# Side-chain swaps in a nanobody against propanediol dehydratase

The starting design is a 116-residue nanobody, modelled with all three CDR loops resting against the medium subunit of propanediol dehydratase from Actinomycetes.

Target sequence: MTGPGERPAVLVHRQRGAPPEVLREVCAGVEEEGVPVEVVDAPDGLTATALAHAAAQASRLEVGIGVDAAGATAVHHAKLPVDRPPATGRAEATAPDRRRIGRTGARVVKNLPLD

Starting design: QLQLVESGGGLVQAGGSMRLSCAASGSIRSIWTGWHRQAPGKQRELVAAIYLGGTYYDDSVKGRFTISRDNTKNTVYLQMNSLKVEDTAVYYCARFARGDSSRYYWGQGTQVTVSS

Predicted starting complex, target first:
Amino acid sequence: MTGPGERPAVLVHRQRGAPPEVLREVCAGVEEEGVPVEVVDAPDGLTATALAHAAAQASRLEVGIGVDAAGATAVHHAKLPVDRPPATGRAEATAPDRRRIGRTGARVVKNLPLD
Amino acid sequence: QLQLVESGGGLVQAGGSMRLSCAASGSIRSIWTGWHRQAPGKQRELVAAIYLGGTYYDDSVKGRFTISRDNTKNTVYLQMNSLKVEDTAVYYCARFARGDSSRYYWGQGTQVTVSS
């Protein structure tokens, strides 16, 4: 049976209330780098960094992105300590910066220089 | 309708161990599932959660509690070691629902009491 997390993809864990425009830009950033992305609904009470780290641990690509209810973002890798995310984004970030968060997630997968 | 049934709670001495189980009537493989607790006079708080291979732990329980799941039994476990009096609470199993409803399905809870 095929479901979320069974294929290689960057996982985006989003909380209820995560602004749709943030999700769209983040996902577009991952996809424009040619990397598959899947969105998973996540519970309240976690920071974007914690969401991203758990997402990375669940991803076959070992990279995850968290989007909290305020629109803050984080990129993480399964093998990094939770408090050392490769990148974060503030809730008030612009659309280009949100797109860059997505691109950063994809570039961590590809082991390319980050912006 | 989704059902969640907790078991394993009870009375334990400080420093002891206890394992909670949560049996779900449906698949829990690709959905966030976890444990919350509510101590007297306090709000319900997330203790630990699991999604596929990803886990989360509240700082107050890291290193002492371990969440795990058995997908063939649709069951989530919480192994609680080195228990403290402040761990005393009603523990609720919860499964996060997908989509626009974004609601939790809750079990009825199981009491954990840690005596000094």

Numbering runs sequentially along each chain and follows no antibody scheme. In CDR1, binder W32 lies against target H13, A42, P43 and A54, while binder R29 and S30 reach target E6 and P4. CDR2 follows the target helix bearing A50, A54, Q57 and A58. CDR3 covers target R16 and the stretch from D41 to D44.

All structures and binding changes here are computed predictions, and none is measured. Each variant is compared with the parent, the best design up to that point.

## G54S

Q: Binder G54, in CDR2, grazes A54, Q57 and A58 on the target helix. What happens with serine there?

A: The modelled interface deteriorates. Serine hydrogen-bonds to the backbone of target A54, but binder T55 loses its backbone bond to target Q57, and contacts with target P4 and G5 are reduced or lost. This pose may leave little room for a side chain. Glycine stays.

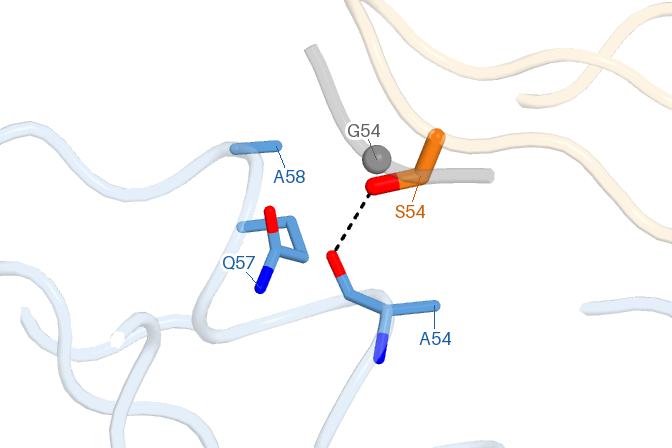
G54S beside target A54, Q57 and A58, with the old residue in gray, the new in orange and the target's in blue. Only one of the repeated predictions is pictured each time, with dashes for its possible hydrogen bonds; the text goes by what most predictions agree on, which may be fewer bonds.

## S102T

Q: In CDR3, binder S102 rests against target R16 and hydrogen-bonds to it through the backbone. How does threonine compare?

A: Predicted binding is about the same, so the parent stands. Threonine keeps both contacts, probably because a backbone bond depends little on an added methyl group.

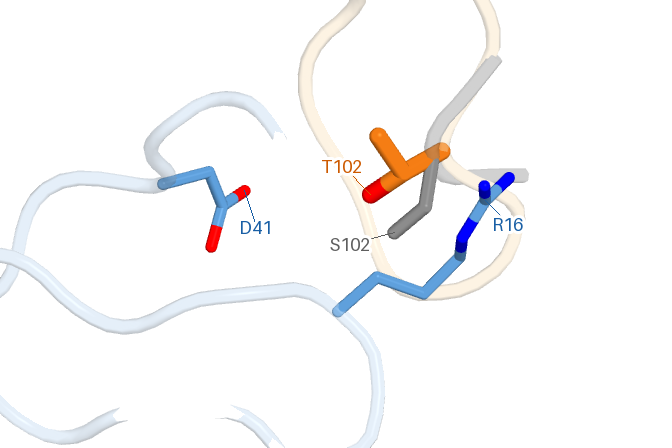
S102T with target R16 and D41.

## Y104K

Q: Binder Y104, in CDR3, lies on target P43 and hydrogen-bonds to the backbone of target D44. What does lysine do?

A: The swap is predicted to destabilize the complex and is dropped. Lysine finds no lasting partner, and other contacts go too, including the hydrogen bond from binder W32 to target H13. A flexible, charged chain seems a poor substitute for an aromatic face against proline.

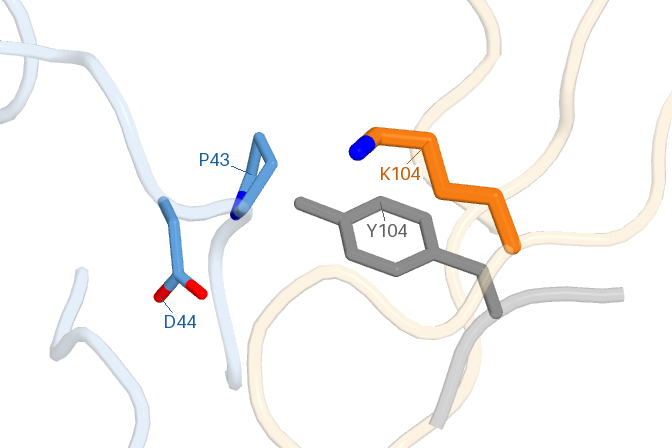
Y104K with target P43 and D44.

## G53D

Q: Binder G53 in CDR2 only brushes target Q57 and A58. What follows if it becomes aspartate?

A: The modelled interface improves, and G53D becomes the parent. Aspartate makes the same faint contacts, so they do not explain the gain. An effect on the loop's shape or flexibility is one possibility.

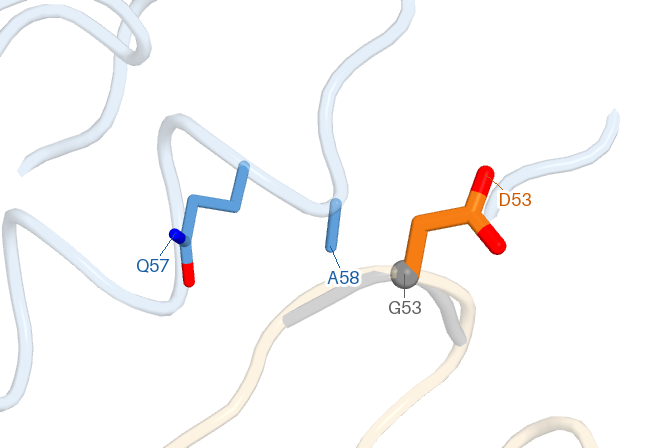
G53D near target Q57 and A58.

## Y56Q

Q: The ring of binder Y56, in CDR2, sits against target L46 and A50, where a loop meets the helix. How does glutamine fare?

A: It is expected to reduce affinity sharply, and tyrosine is kept. The variant cannot be placed reliably on the target, so its contacts are unknown. A smaller, polar side chain probably cannot cover this hydrophobic patch.

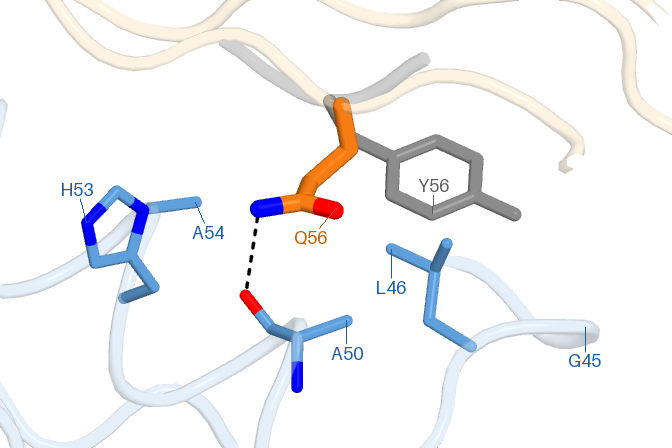
Y56Q with target G45, L46, A50, H53 and A54.

## D100G

Q: Binder D100 in CDR3 has no consistent contact with the target. What is the effect of trimming it to glycine?

A: The modelled interface is essentially unchanged, and the parent remains. Glycine just reaches target D41. The aspartate and its charge appear to contribute little.

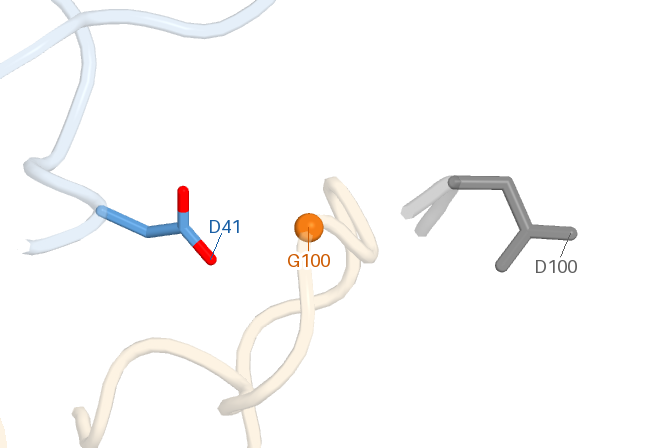
D100G near target D41, with the parent laid onto the new pose.

## Y104I

Q: In the present parent, binder Y104 only skims target P43 and D44. What if it becomes isoleucine, which is hydrophobic and branched?

A: Expected affinity falls, so tyrosine stays. Isoleucine makes no stable contact and the binder shifts. Binder R98 gains a salt bridge to target E38 and binder G99 a backbone bond to target V39, while CDR2 loses contacts with target G5, V40 and Q57. Hydrophobicity alone seems insufficient here.

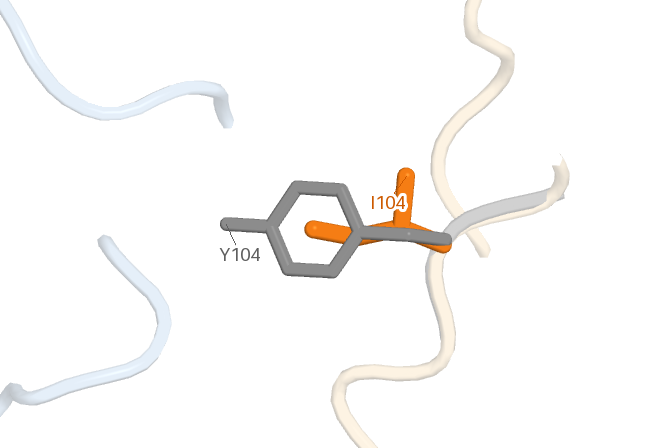
Y104I, with the parent laid onto the new pose and no target residue close enough to draw.

## L52F

Q: Binder L52, in CDR2, nestles against target G5 and A58. How does the larger phenylalanine compare?

A: The modelled interface deteriorates badly, and leucine is retained. The ring still meets target A58 and touches P4 in place of G5. That small change hardly explains so large a loss, though the rigid ring may fit less well.

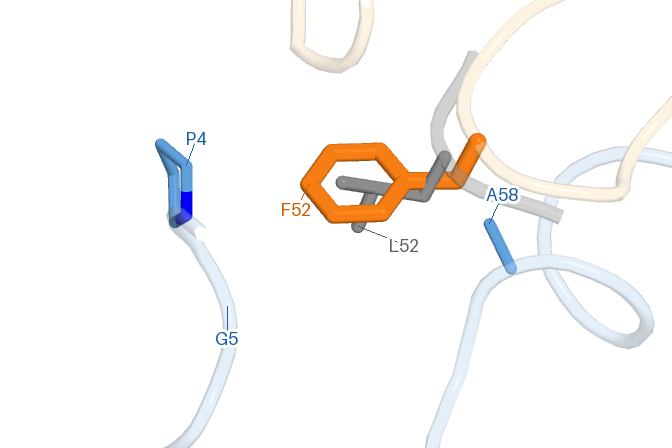
L52F with target P4, G5 and A58.

## D53Y

Q: Binder D53 sits at the fringe of target Q57 and A58. What does tyrosine do there?

A: It is predicted to destabilize the complex, so aspartate stays. Tyrosine remains at the same fringe, and its bulk buys no new packing. The contacts leave the preference for aspartate unexplained.

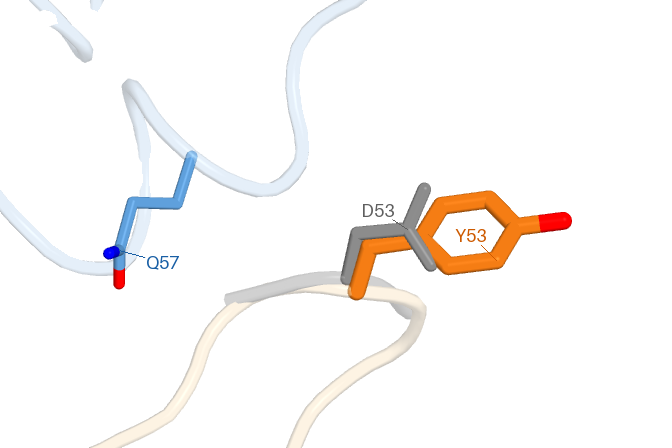
D53Y near target Q57.

## G54S on the G53D parent

Q: Binder G54 still grazes target A54, Q57 and A58, but now follows an aspartate. How does serine fare in this setting?

A: A large drop in affinity is expected, and the swap is set aside. Serine touches target A54 without a hydrogen bond. Binder W32 gains contact with target L46, but binder L52 again leaves target G5, and binder T55 loses its bond to target Q57. Crowding against the helix in this pose is a plausible cause.

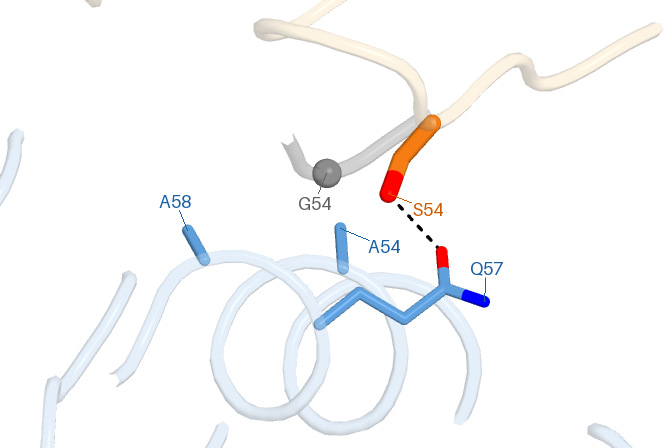
G54S with target A54, Q57 and A58.

## F96S

Q: Binder F96, in CDR3, leans on target P43. What happens when serine replaces it?

A: The swap is predicted to destabilize the complex severely, and phenylalanine stays. Serine holds no regular contact, and a new hydrogen bond from binder W32 to the backbone of target D41 does not compensate. Losing a ring against the proline is the likely cost.

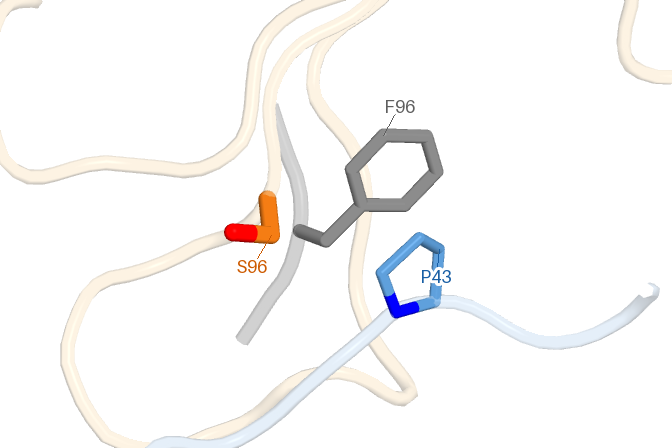
F96S beside target P43.

## W32T

Q: Binder W32 in CDR1 spans target H13, A42, P43 and A54. What is the result with threonine?

A: The modelled interface deteriorates greatly, so tryptophan is kept. No dependable binding arrangement emerges for the variant. The broad indole bridges a strand, a loop and a helix of the target, a span presumably beyond threonine.

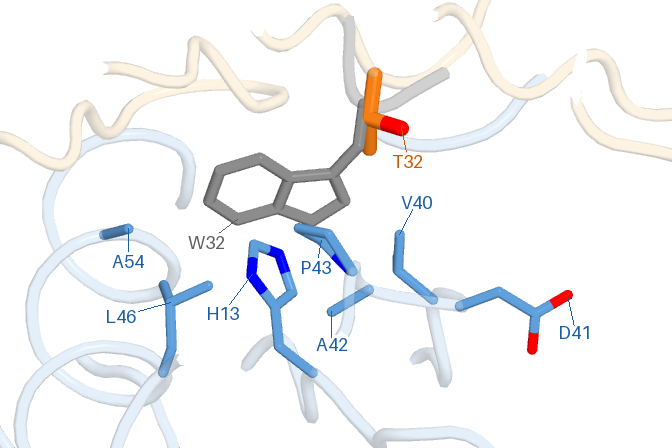
W32T laid onto the parent's pose, among target residues including H13, A42, P43 and A54.

## Y104W

Q: Binder Y104 makes only glancing contact with target P43 and D44. How does tryptophan compare?

A: It is expected to enhance affinity, making G53D/Y104W the parent. Tryptophan settles onto target P43, and binder W32 gains target L46, although binder Y51 and L52 let go of target H13 and G5, respectively. The wider aromatic face probably covers the proline more fully.

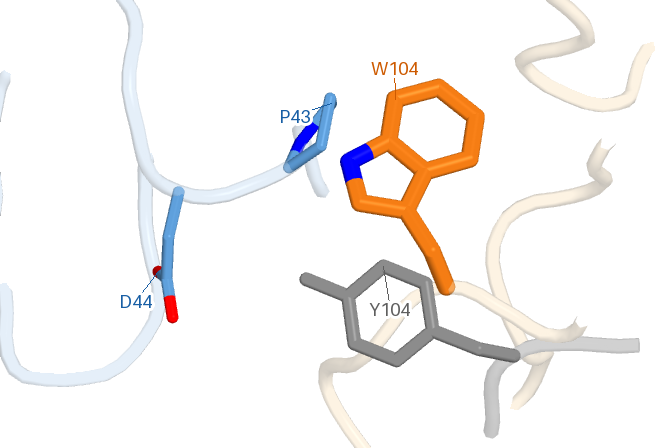
Y104W with target P43 and D44, the previous binder laid onto the new pose.

## Y56M

Q: Binder Y56 covers target L46 and A50. What does the flexible, nonpolar methionine do in its place?

A: Predicted affinity declines, and the parent stands. Methionine keeps target L46 but misses A50. Binder W32 loses target A54 while gaining a hydrogen bond to the backbone of target D41. Together with the glutamine result, this suggests that the patch favors a side chain both hydrophobic and broad.

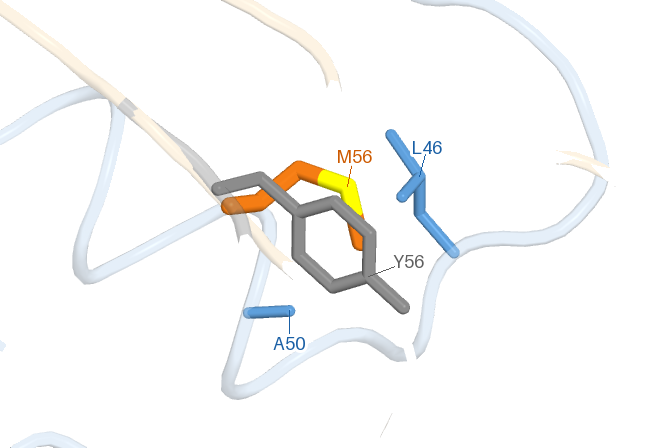
Y56M with target L46 and A50.

## D100G on the G53D/Y104W parent

Q: Binder D100 now lies just within reach of target R16. What does glycine change here?

A: Predicted binding holds steady, and the swap is not carried forward. Glycine brushes the same arginine, which suggests that the aspartate forms no important charge pair with it.

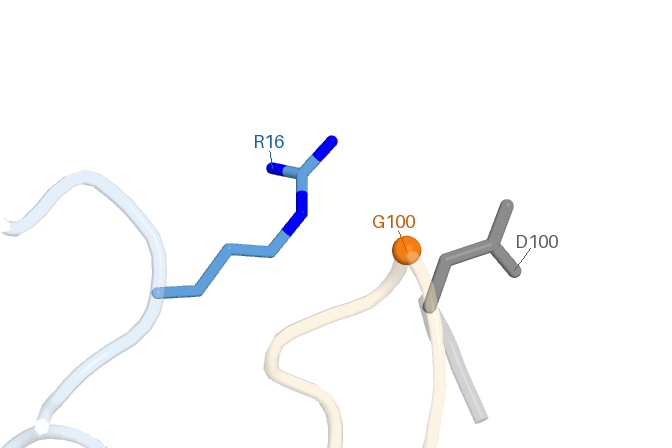
D100G near target R16.

## T55V

Q: Binder T55, in CDR2, hydrogen-bonds to target Q57 through both backbone and side chain. What happens with valine, similar in shape but without a hydroxyl?

A: The complex is predicted to be about as stable as before, and threonine stays. The backbone bond survives and the side-chain bond goes, so the hydroxyl appears dispensable.

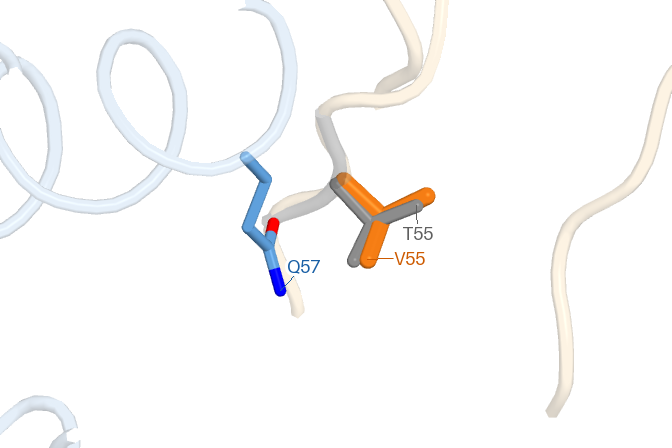
T55V beside target Q57.

## Y51K

Q: Binder Y51 in CDR2 lies against target V40 and A58. How does lysine fare?

A: Expected affinity falls steeply, and tyrosine is retained. Lysine only grazes target H13 and A54, and the binder moves. New contacts form with target G45 and Q57, but CDR1 loses packing against target P4, H13 and A42. A charge is probably ill suited to the nonpolar surface that the ring covers.

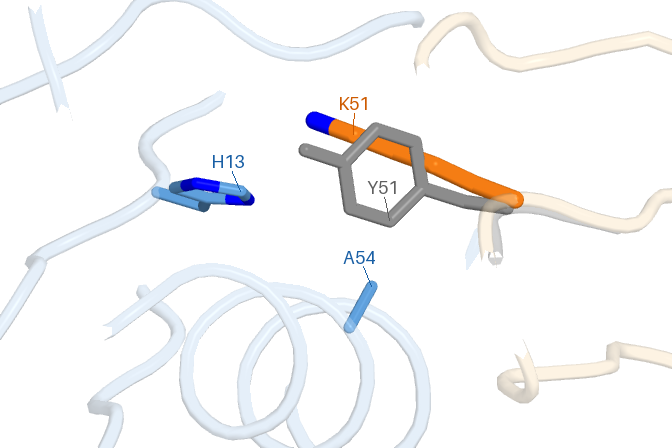
Y51K with target H13 and A54, the parent laid onto the new pose.

## G54S on the G53D/Y104W parent

Q: Binder G54 remains in light contact with target A54, Q57 and A58. What does serine do with this parent?

A: The swap is predicted to stabilize the complex and is carried forward. The pose shifts, and serine hydrogen-bonds to target H53 while resting against H53 and A54. Binder L46, Y51 and L52 gain target G45, A54 and Q57, respectively, as CDR1 gives up packing against target P4, H13 and A42.

This parent differs only by Y104W from the one in which serine fares far worse. The tryptophan may support a pose that has room for serine.

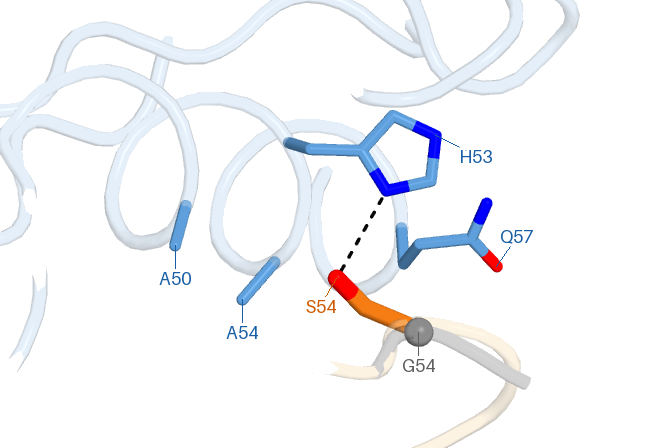
G54S with target A50, H53, A54 and Q57, the previous binder laid onto the new pose.

## W104K

Q: Binder W104 now lies on target P43 and hydrogen-bonds to the backbone of target D44. What happens with lysine beside that acidic residue?

A: The modelled interface deteriorates sharply, so tryptophan stays. Lysine forms a salt bridge with target D44, but the binder shifts, regaining contacts with target H13, V40 and A42 and shedding its recent gains at G45, A54 and Q57. The charge pair apparently cannot replace aromatic packing against the proline.

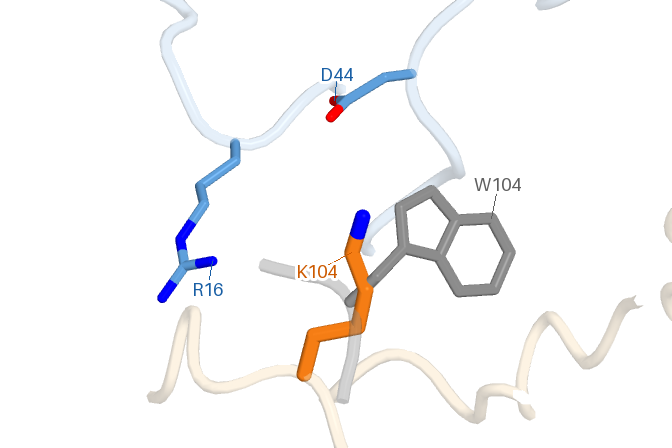
W104K with target R16 and D44, the parent laid onto the new pose.

## G53D/G54S/Y104W

The best design overall is G53D/G54S/Y104W. Its modelled interface is far better than that of the starting design and is predicted with confidence.

Final design: QLQLVESGGGLVQAGGSMRLSCAASGSIRSIWTGWHRQAPGKQRELVAAIYLDSTYYDDSVKGRFTISRDNTKNTVYLQMNSLKVEDTAVYYCARFARGDSSRWYWGQGTQVTVSS

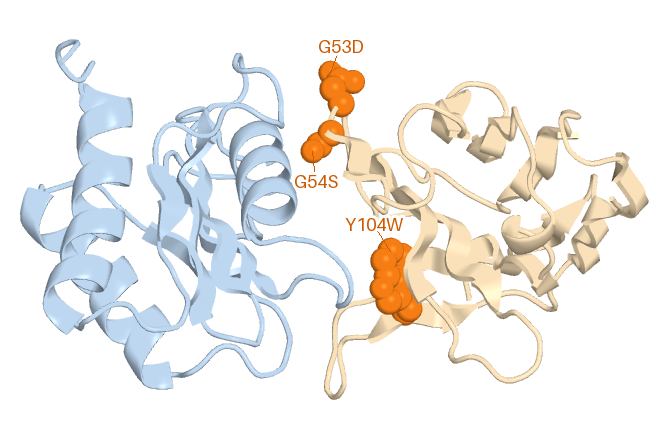
The whole final complex, with the target in pale blue, the binder in pale orange and the side chains of G53D/G54S/Y104W as orange spheres.

## What this target wants from a binder

The predictions favor aromatic rings around target P43, supplied by binder W32, F96 and W104. They also favor broad hydrophobic cover along the helix and its adjoining loop: binder Y56 on target L46 and A50, and binder Y51 on target H13, A54 and A58. Beside these, binder position 52 does better with leucine than with phenylalanine.

Polar residues complete the modelled site. Binder R98 and S102 hydrogen-bond to target D41, and binder position 53 prefers aspartate to glycine or tyrosine, for unclear reasons. Serine at binder position 54 is favored only in the parent carrying W104, where it reaches target H53. The swaps tried at binder positions 55, 100 and 102 make little difference.

The predictions argue against replacing the interface rings with smaller, aliphatic or charged side chains, even when the swap brings a new hydrogen bond or salt bridge.